Target, a peptidase from Micrococcaceae: MSPGAERRNQRVEQIMWEVVDRLFETWADELQGINFAVRTAPTSASLERATARGETVPLGVATVRQERRNPHRSTRHVVLFRRPIETSAVDEHHLAHIVADVVIELVSEFLNVPPEEIDPIYGTGPHR

Starting antibody Fv, with VH and VL each numbered sequentially: VH: EVQLVESGGGLVQPGGSLRLSCAASGFTFNEYWMNWVRQAPGKGLEWVSWILKRGSPKYYADSVKGRFTISRDNAKNSLSLQMNSLRDEDTAVYYCARNERGRGKAGAGVWGQGTTVTVSS VL: DIQMTQSPSSVSASVGDRVTITCRASQGIRKYLAWYQQKPGKAPKFLIYAASNLQSGVPSRFSGSGSGTDFTLTISSLQPEDFATYYCLQTIYDPNTFGGGTKVEIK

Predicted complex (target, then binder):
């Protein structure tokens, strides 16, 4: 992994955790069952779903992992895709807003609450 | 008026297949989680499967995982449950149900009247 | 899966009686418990979310309380239309699981 790739992966993840931490101030109970991660690129399944919906390359995904042996573990995951996110951003300010919007959108899918009601920063930055 | 109408139930032999459908009207279907819940004769309620707004992710009860497939068509306002390898214990009334939106409002608030599946030799 | 135990399995009561139904989770579910009413041949009706919040249109004689593992549904003055089966549902863990139900029937 090149040094530049390491720095970019760390930066997207840093921003993600800053957003998640902010959301926890208000939404701690609702977020308890959600795991967060960053991956370099979308999975084949995520790309296939986006193509089937006529959508562009996904910036992240909300997924469920069913655990048979540990039924009490959280099964809900929010995963950001670093490369598509970085490709969409023109500078660091734009990157921060894209990451925030993506996290809020994906969390919104599990909370069943509109993104605008989750965090007032949602949608206030440059277009993606 | 918000409505959910199930169809596709019937009598089927063990090992058979059925496809249940649920037609939704009176609300913005693509903004809501959807569920299938079943009730065996004289028994309680069992949550079978749920599907998020965009068709994924999905979740299945262990009793049906690998045999049942939930899907939705947001353009047609329809929810489906493909049921394969049916067993006697799958005999039940199957309800289509819409999850409520809003903080803390977890639970299905709108239900269809159900469609009956009978699995019998 | 989280086991939800309802008590009693049935209760005989008269119009005007105070009826109390309990629901116990096999582990902590915080406040994430819903209550449903079901009459024979009909779909369930959503009564209470988050242990204690009444759904719109639900009469004020219904109330819910509890958190953690122990929850209660109370009907303060039973009406003829309240004879039904009541189910609790935990809504925090997948799969969501129902209690076995409590049948409220005429004495």
């Amino acid at each position: 992994m090149s040094p530049g790739a390491e720095r970019r992966n760390q930066r997207v993840e840093q921003i993600m955790w800053e957003v998640v931490d902010r959301l926890f101030e208000t939404w701690a109970d609702e977020l308890q069952g959600i795991n967060f991660a960053v991956r370099t690129a979308p999975t084949s399944a995520s790309l296939e779903r986006a193509t089937a919906r006529g959508e562009t390359v996904p910036l992240g995904v909300a997924t469920v992992r069913q655990e048979r042996r540990n039924p009490h573990r959280s099964t809900r995951h929010v995963v950001l895709f670093r490369r598509p996110i970085e490709t969409s951003a023109v500078d660091e300010h734009h990157l921060a807003h894209i990451v925030a919007d993506v996290v809020i959108e994906l969390v919104s899918e599990f909370l069943n609450v509109p993104p605008e009601e989750i965090d007032p920063i949602y949608g206030t930055g440059p277009h993606r | 008026e918000v409505q959910l109408v199930e169809s596709g139930g019937g009598l089927v032999q063990p090992g058979g297949s059925l496809r249940l459908s649920c037609a939704a009207s009176g609300f913005t279907f693509n903004e809501y989680w959807m569920n299938w819940v079943r009730q065996a004769p004289g028994k309680g309620l069992e949550w079978v499967s749920w599907i998020l707004k965009r068709g994924s992710p999905k979740y299945y009860a262990d009793s049906v995982k690998g045999r049942f497939t939930i899907s939705r068509d947001n353009a047609k306002n329809s929810l489906s449950l493909q049921m394969n390898s049916l067993r006697d214990e799958d005999t039940a009334v199957y309800y289509c149900a819409r999850n409520e939106r809003g903080r803390g409002k977890a639970g299905a608030g709108v239900w269809g009247q159900g469609t009956t599946v009978t699995v019998s030799s | 899966d989280i086991q939800m135990t309802q008590s009693p399995s049935s209760v005989s009561a008269s119009v005007g009686d105070r009826v109390t139904i309990t629901c116990r989770a096999s582990q902590g579910i915080r406040k994430y418990l819903a209550w449903y009413q079901q009459k024979p041949g009909k779909a369930p009706k959503f009564l209470i979310y988050a242990a204690s919040n009444l759904q719109s249109g639900v009469p004020s004689r219904f109330s819910g309380s509890g958190s953690g593992t122990d929850f209660t549904l109370t009907i303060s003055s039973l009406q003829p239309e309240d004879f039904a089966t009541y189910y609790c549902l935990q809504t925090i863990y997948d799969p969501n699981t129902f209690g076995g139900g409590t049948k409220v029937e005429i004495k």

All structures and outcomes here are computed predictions, and none has been checked by experiment.

## Round 1

Once VH Pro57Met and VL Arg30Lys are introduced, the predicted interaction weakens sharply. In the starting design, VH Pro57 in CDR-H2 rests against target Ala62, Thr63, Val64 and Phe110, while VL Arg30 in CDR-L1 meets target Gln32. The variant cannot be placed reliably on the target. Methionine may be too long for its site, but the two effects cannot be separated.

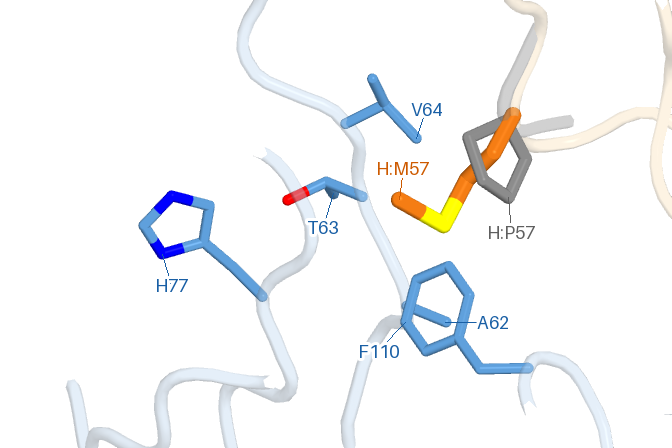
VH Pro57Met overlaid on the earlier pose, with the old side chain gray, the new one orange and target Ala62, Thr63, Val64, His77 and Phe110 blue. Each close-up shows one of several predicted models, with close polar atoms joined by dashes; the text follows the consensus of the predictions, so the two can differ.

## Round 2

With VH Ala106Arg and VL Ile92Ser, predicted binding improves relative to the parent sequence. Neither original residue has a stable target contact. The new CDR-H3 arginine grazes target Asp29 and Glu30, while the CDR-L3 serine makes no lasting contact. Positive charge may suit this acidic patch, though either edit could be responsible. Both are carried forward.

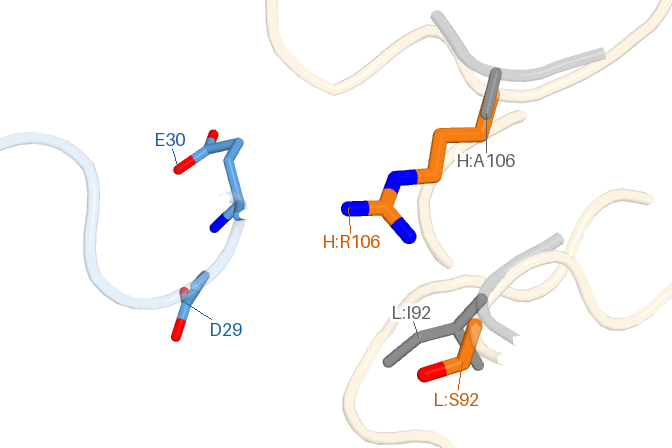
VH Ala106Arg and VL Ile92Ser with target Asp29 and Glu30.

## Round 3

The model says VH Asn99Tyr greatly weakens the interface. The CDR-H3 asparagine only brushes target Asn112, yet tyrosine leaves no dependable binding arrangement. So light a contact does not explain the loss, though the large ring might disturb the loop.

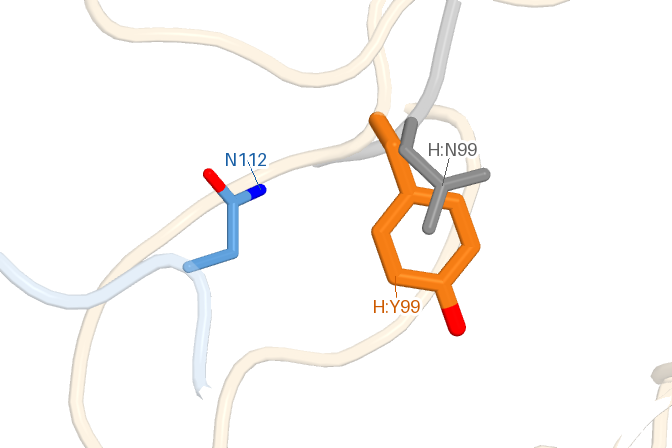
VH Asn99Tyr with target Asn112.

## Round 4

Computed against the parent sequence, VH Pro57Met with VH Arg103Lys is strongly negative for binding. VH Arg103 in CDR-H3 hydrogen-bonds to the backbone of target Thr26, lies against Trp27 and Glu30, and forms a salt bridge with that glutamate. The variant's placement is uncertain. Lysine keeps the charge but lacks arginine's flat, hydrogen-bonding guanidinium group. However, the methionine shared with round 1 could also account for the loss.

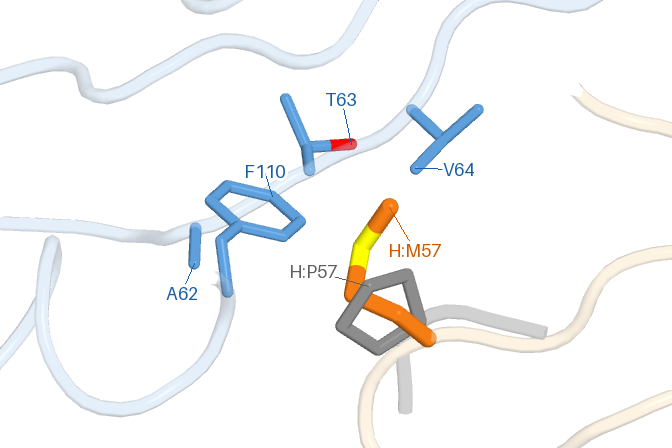
VH Pro57Met overlaid on the earlier pose, with target Ala62, Thr63, Val64 and Phe110.

## Round 5

The pair VH Arg103Gly and VL Tyr32Trp is predicted to be strongly affinity-reducing. Glycine removes the side chain that reaches target Thr26, Trp27 and Glu30, while tryptophan enlarges the CDR-L1 ring that leans on target Asp29. No reliable complex emerges, and the share due to each edit is unknown.

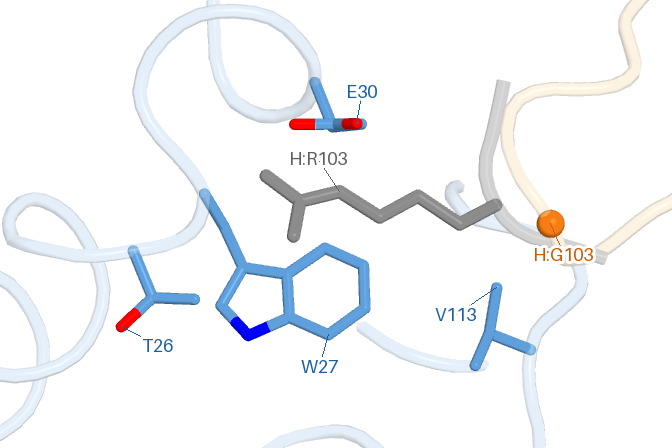
VH Arg103Gly overlaid on the earlier pose, with target Thr26, Trp27, Glu30 and Val113.

## Round 6

If the binder takes on VH Arg103Ser, its engagement is expected to be severely impaired. This edit alone leaves the model unsure how the antibody sits. Serine is short and neutral, which suggests that arginine's reach to target Thr26 and its charge pairing with Glu30 anchor CDR-H3.

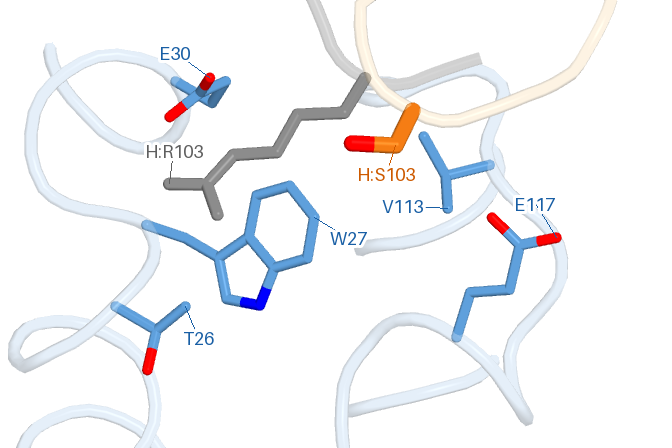
VH Arg103Ser with target Thr26, Trp27, Glu30, Val113 and Glu117.

## Round 7

Once VH Arg103Gly and VL Lys31Arg are introduced, the modelled interaction weakens greatly. VL Lys31 in CDR-L1 only skims target Asp29, and arginine preserves its charge. The variant has no trustworthy pose. Given round 6, losing the VH Arg103 contacts is the likelier cause.

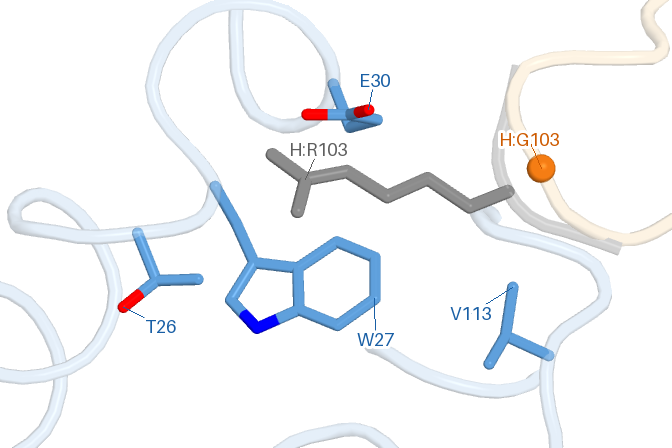
VH Arg103Gly superimposed on the earlier pose, beside target Thr26, Trp27, Glu30 and Val113.

## Round 8

With VH Pro57Ala, predicted binding improves greatly over the parent sequence. Alanine keeps proline's contacts with target Thr63 and Val64 but gives up Ala62 and Phe110. Next door, VH Ser56 trades a hydrogen bond to target Arg53 for one to the backbone of target Ala62. VH Arg54 loses its salt bridge with target Glu55 and settles against target Glu109, and VH Arg101 gains contact with target Pro114.

Replacing the rigid proline ring with a methyl group plausibly lets CDR-H2 fit the target strand better without adding bulk. The edit joins the parent sequence.

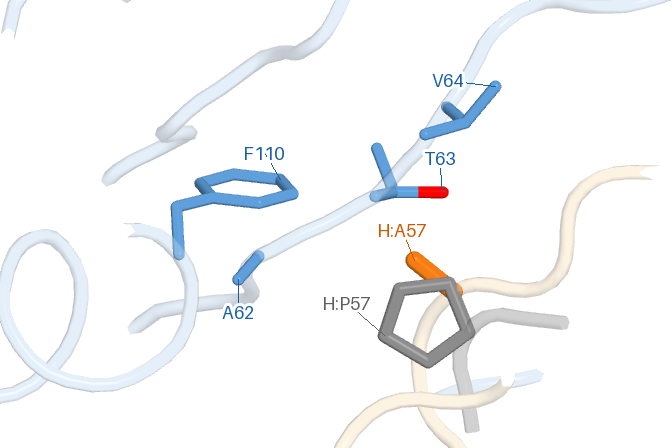
VH Pro57Ala with target Ala62, Thr63, Val64 and Phe110.

## Round 9

The model says VH Trp33Arg with VL Gln55His strengthens the interface. In the parent sequence, the CDR-H1 tryptophan lies against target Arg76 and Asn112. Arginine keeps the Asn112 contact but puts a positive charge near Arg76, which would normally be unfavorable. A new salt bridge between VH Lys53 and target Glu105 may compensate. VL position 55 in CDR-L2 has no persistent contact before or after, though an indirect contribution is possible. Both edits are kept.

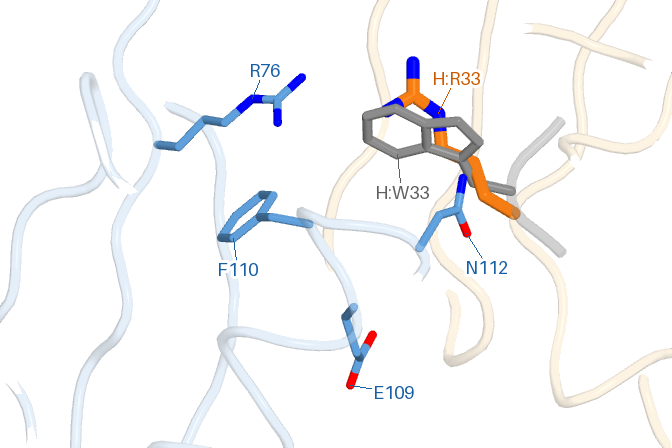
VH Trp33Arg with target Arg76, Glu109, Phe110 and Asn112.

## Round 10

Computed against the parent sequence, VH Leu52Phe is strongly negative for binding. The ring retains this CDR-H2 leucine's contacts with target Glu109 and Phe110 and adds Ala62. VH Arg33 and VH Lys53 gain hydrogen bonds to target Glu109, while VH Arg54 stops resting against it. These mostly favorable-looking changes do not explain the outcome, though the larger ring may strain the fit.

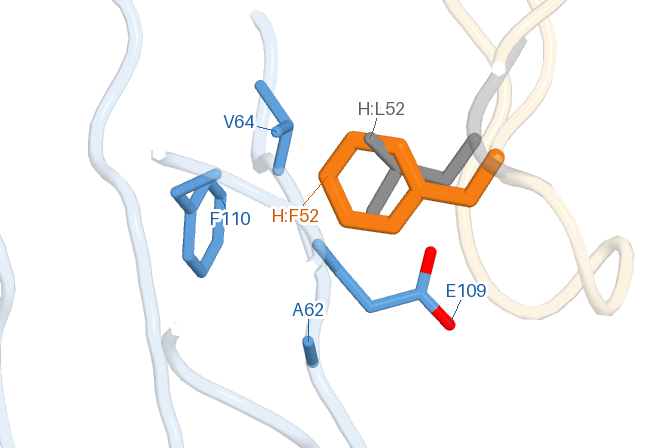
VH Leu52Phe with target Ala62, Val64, Glu109 and Phe110.

## Round 11

VH Glu100Asn is predicted to be roughly affinity-neutral. Either residue at this CDR-H3 position makes only glancing contact with target Asn112, so the negative charge appears to matter little. The parent sequence keeps glutamate.

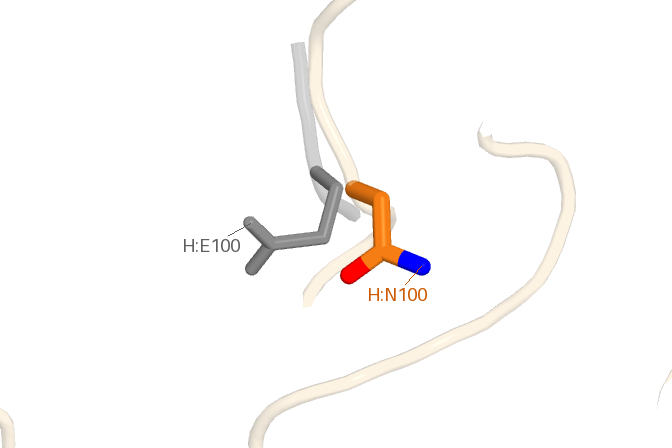
VH Glu100Asn, with no target residue near enough to draw.

## Round 12

If the binder takes on VL Tyr32Thr, its engagement is expected to be badly impaired. Tyrosine both lies against target Asp29 and hydrogen-bonds to it, whereas threonine scarcely reaches it. Threonine also has a hydroxyl, so the ring's length and surface probably matter.

Elsewhere, VL Arg30 loses its hydrogen bond to the target Asp29 backbone, VH Lys53 its salt bridge with target Glu105, and VH Tyr59 its contact with target Val64. VH Arg106 gains a hydrogen bond to the target Glu30 backbone but approaches the like-charged target Arg76.

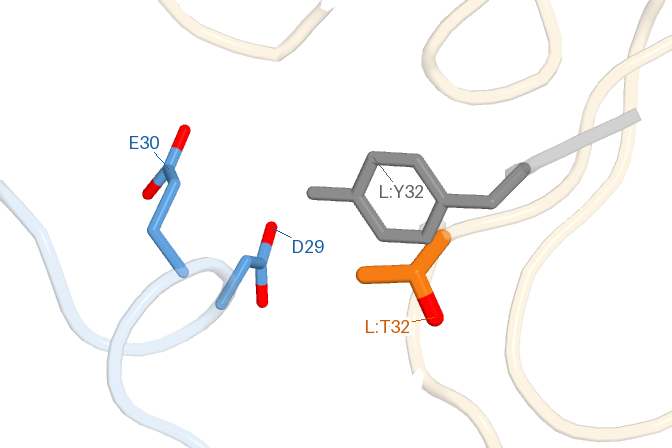
VL Tyr32Thr with target Asp29 and Glu30.

## Round 13

Once VH Gly55Asp and VH Arg101Ile are introduced, the predicted interaction weakens. The CDR-H2 glycine only brushes target Arg49, while aspartate forms a salt bridge with target Arg53. In CDR-H3, isoleucine preserves arginine's contacts with target Asn112 and Pro114. However, the bridge from VH Lys53 to target Glu105 disappears. Both edits make the binder less positive, which may suit this largely acidic site poorly.

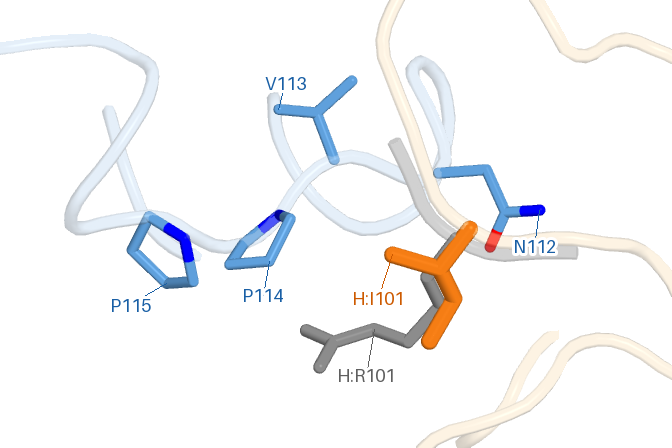
VH Arg101Ile with target Asn112, Val113, Pro114 and Pro115.

## Round 14

With VH Arg33Gly and VL Ser92Ile, predicted binding deteriorates relative to the parent sequence. Glycine gives up most of arginine's contact with target Asn112, although VH Asn99 now meets that residue. VH Tyr59 leaves target Val64, and VL Arg30 loses its hydrogen bond to the target Asp29 backbone. The restored VL isoleucine has no stable contact, but it reverses part of round 2, so either edit may contribute.

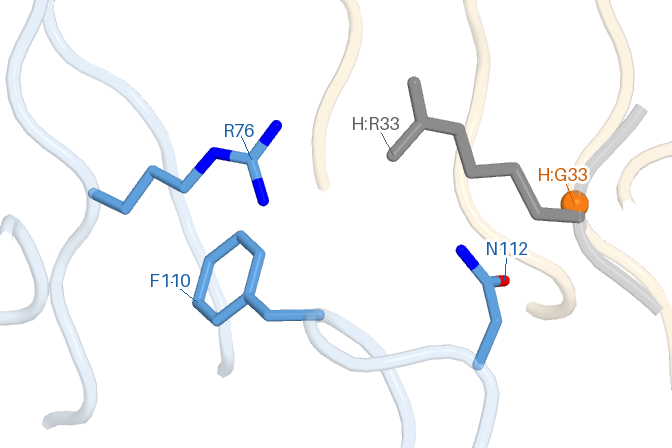
VH Arg33Gly with target Arg76, Phe110 and Asn112.

## Round 15

The model says VH Leu52Gly with VL Asn96Phe leaves binding about unchanged. Glycine loses target Phe110 and nearly loses Glu109, and VH Ala57 parts from target Val64. In possible compensation, VH Trp50 reaches target Phe110 and VH Lys53 hydrogen-bonds to target Ser108 and Glu109. VL position 96 in CDR-L3 makes no lasting contact in either form. Neither edit is kept.

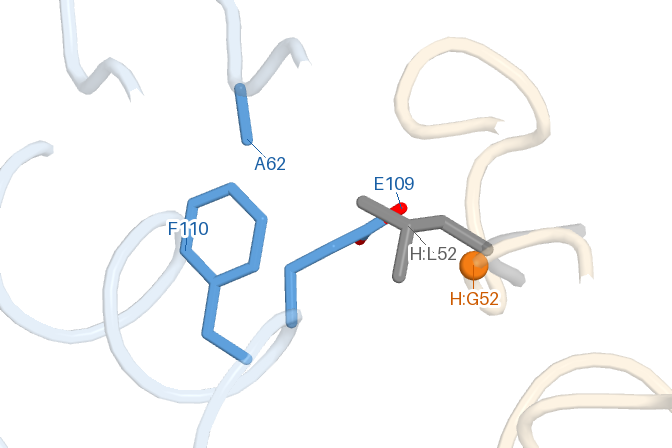
VH Leu52Gly with target Ala62, Glu109 and Phe110.

## Round 16

Computed against the parent sequence, VH Arg103Leu with VL Tyr32Arg is strongly negative for binding. Leucine still touches target Trp27 and Glu30 but lacks the salt bridge and the hydrogen bond to Thr26. The new VL arginine pairs with target Asp29 and hydrogen-bonds to its backbone, while VL Arg30 loses its own bond to that backbone. Nonpolar contact alone seems insufficient at VH position 103, though removing the tyrosine may also be costly.

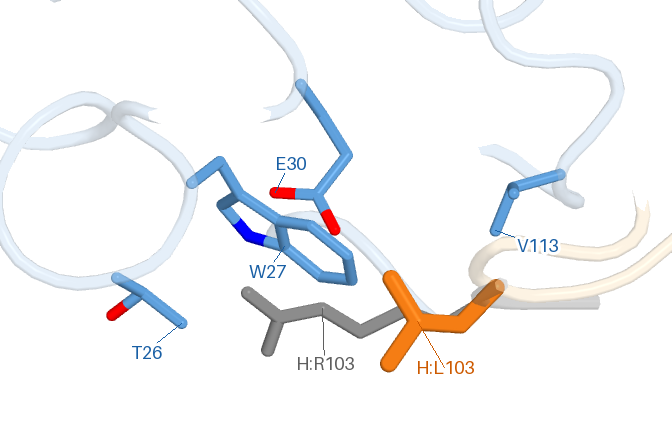
VH Arg103Leu with target Thr26, Trp27, Glu30 and Val113.

## Final design

The best design comes from round 9 and is predicted to bind far better than the start, with a confidently modelled interface. It carries VH Trp33Arg, Pro57Ala and Ala106Arg, plus VL Gln55His and Ile92Ser.

Final sequence: VH: EVQLVESGGGLVQPGGSLRLSCAASGFTFNEYRMNWVRQAPGKGLEWVSWILKRGSAKYYADSVKGRFTISRDNAKNSLSLQMNSLRDEDTAVYYCARNERGRGKRGAGVWGQGTTVTVSS VL: DIQMTQSPSSVSASVGDRVTITCRASQGIRKYLAWYQQKPGKAPKFLIYAASNLHSGVPSRFSGSGSGTDFTLTISSLQPEDFATYYCLQTSYDPNTFGGGTKVEIK

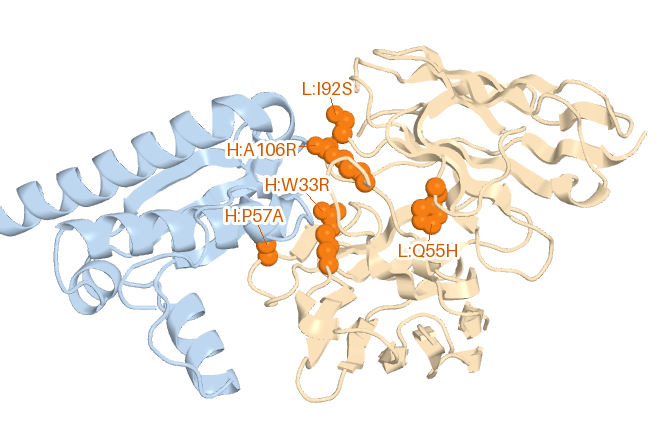
The final complex, with the target pale blue, the binder pale orange and side chains that differ from the start as orange spheres.

## What the predictions favor

At the acidic patch around target Asp29 and Glu30, the predictions favor arginine at VH 103 and tyrosine at VL 32, both long enough to combine surface contact with hydrogen bonding. VL Arg30 supports them with a salt bridge to target Asp29.

Along target Ala62 to Val64, they favor a small alanine at VH 57, with VH Trp50 and Tyr59 also meeting target Val64. Basic residues cover much of the rest: VH Lys53 and Arg54 face target Glu105 and Glu109, and VH Arg33 and Arg101 meet target Asn112, whose backbone bonds to that of VH Gly102.

The predictions argue against replacing VH Arg103, shortening VL Tyr32, or placing aromatic rings at VH 52 or 99. Methionine at VH 57, glycine at VH 33 and a less positive charge across VH 55 and 101 also look unfavorable, although that evidence comes only from paired edits.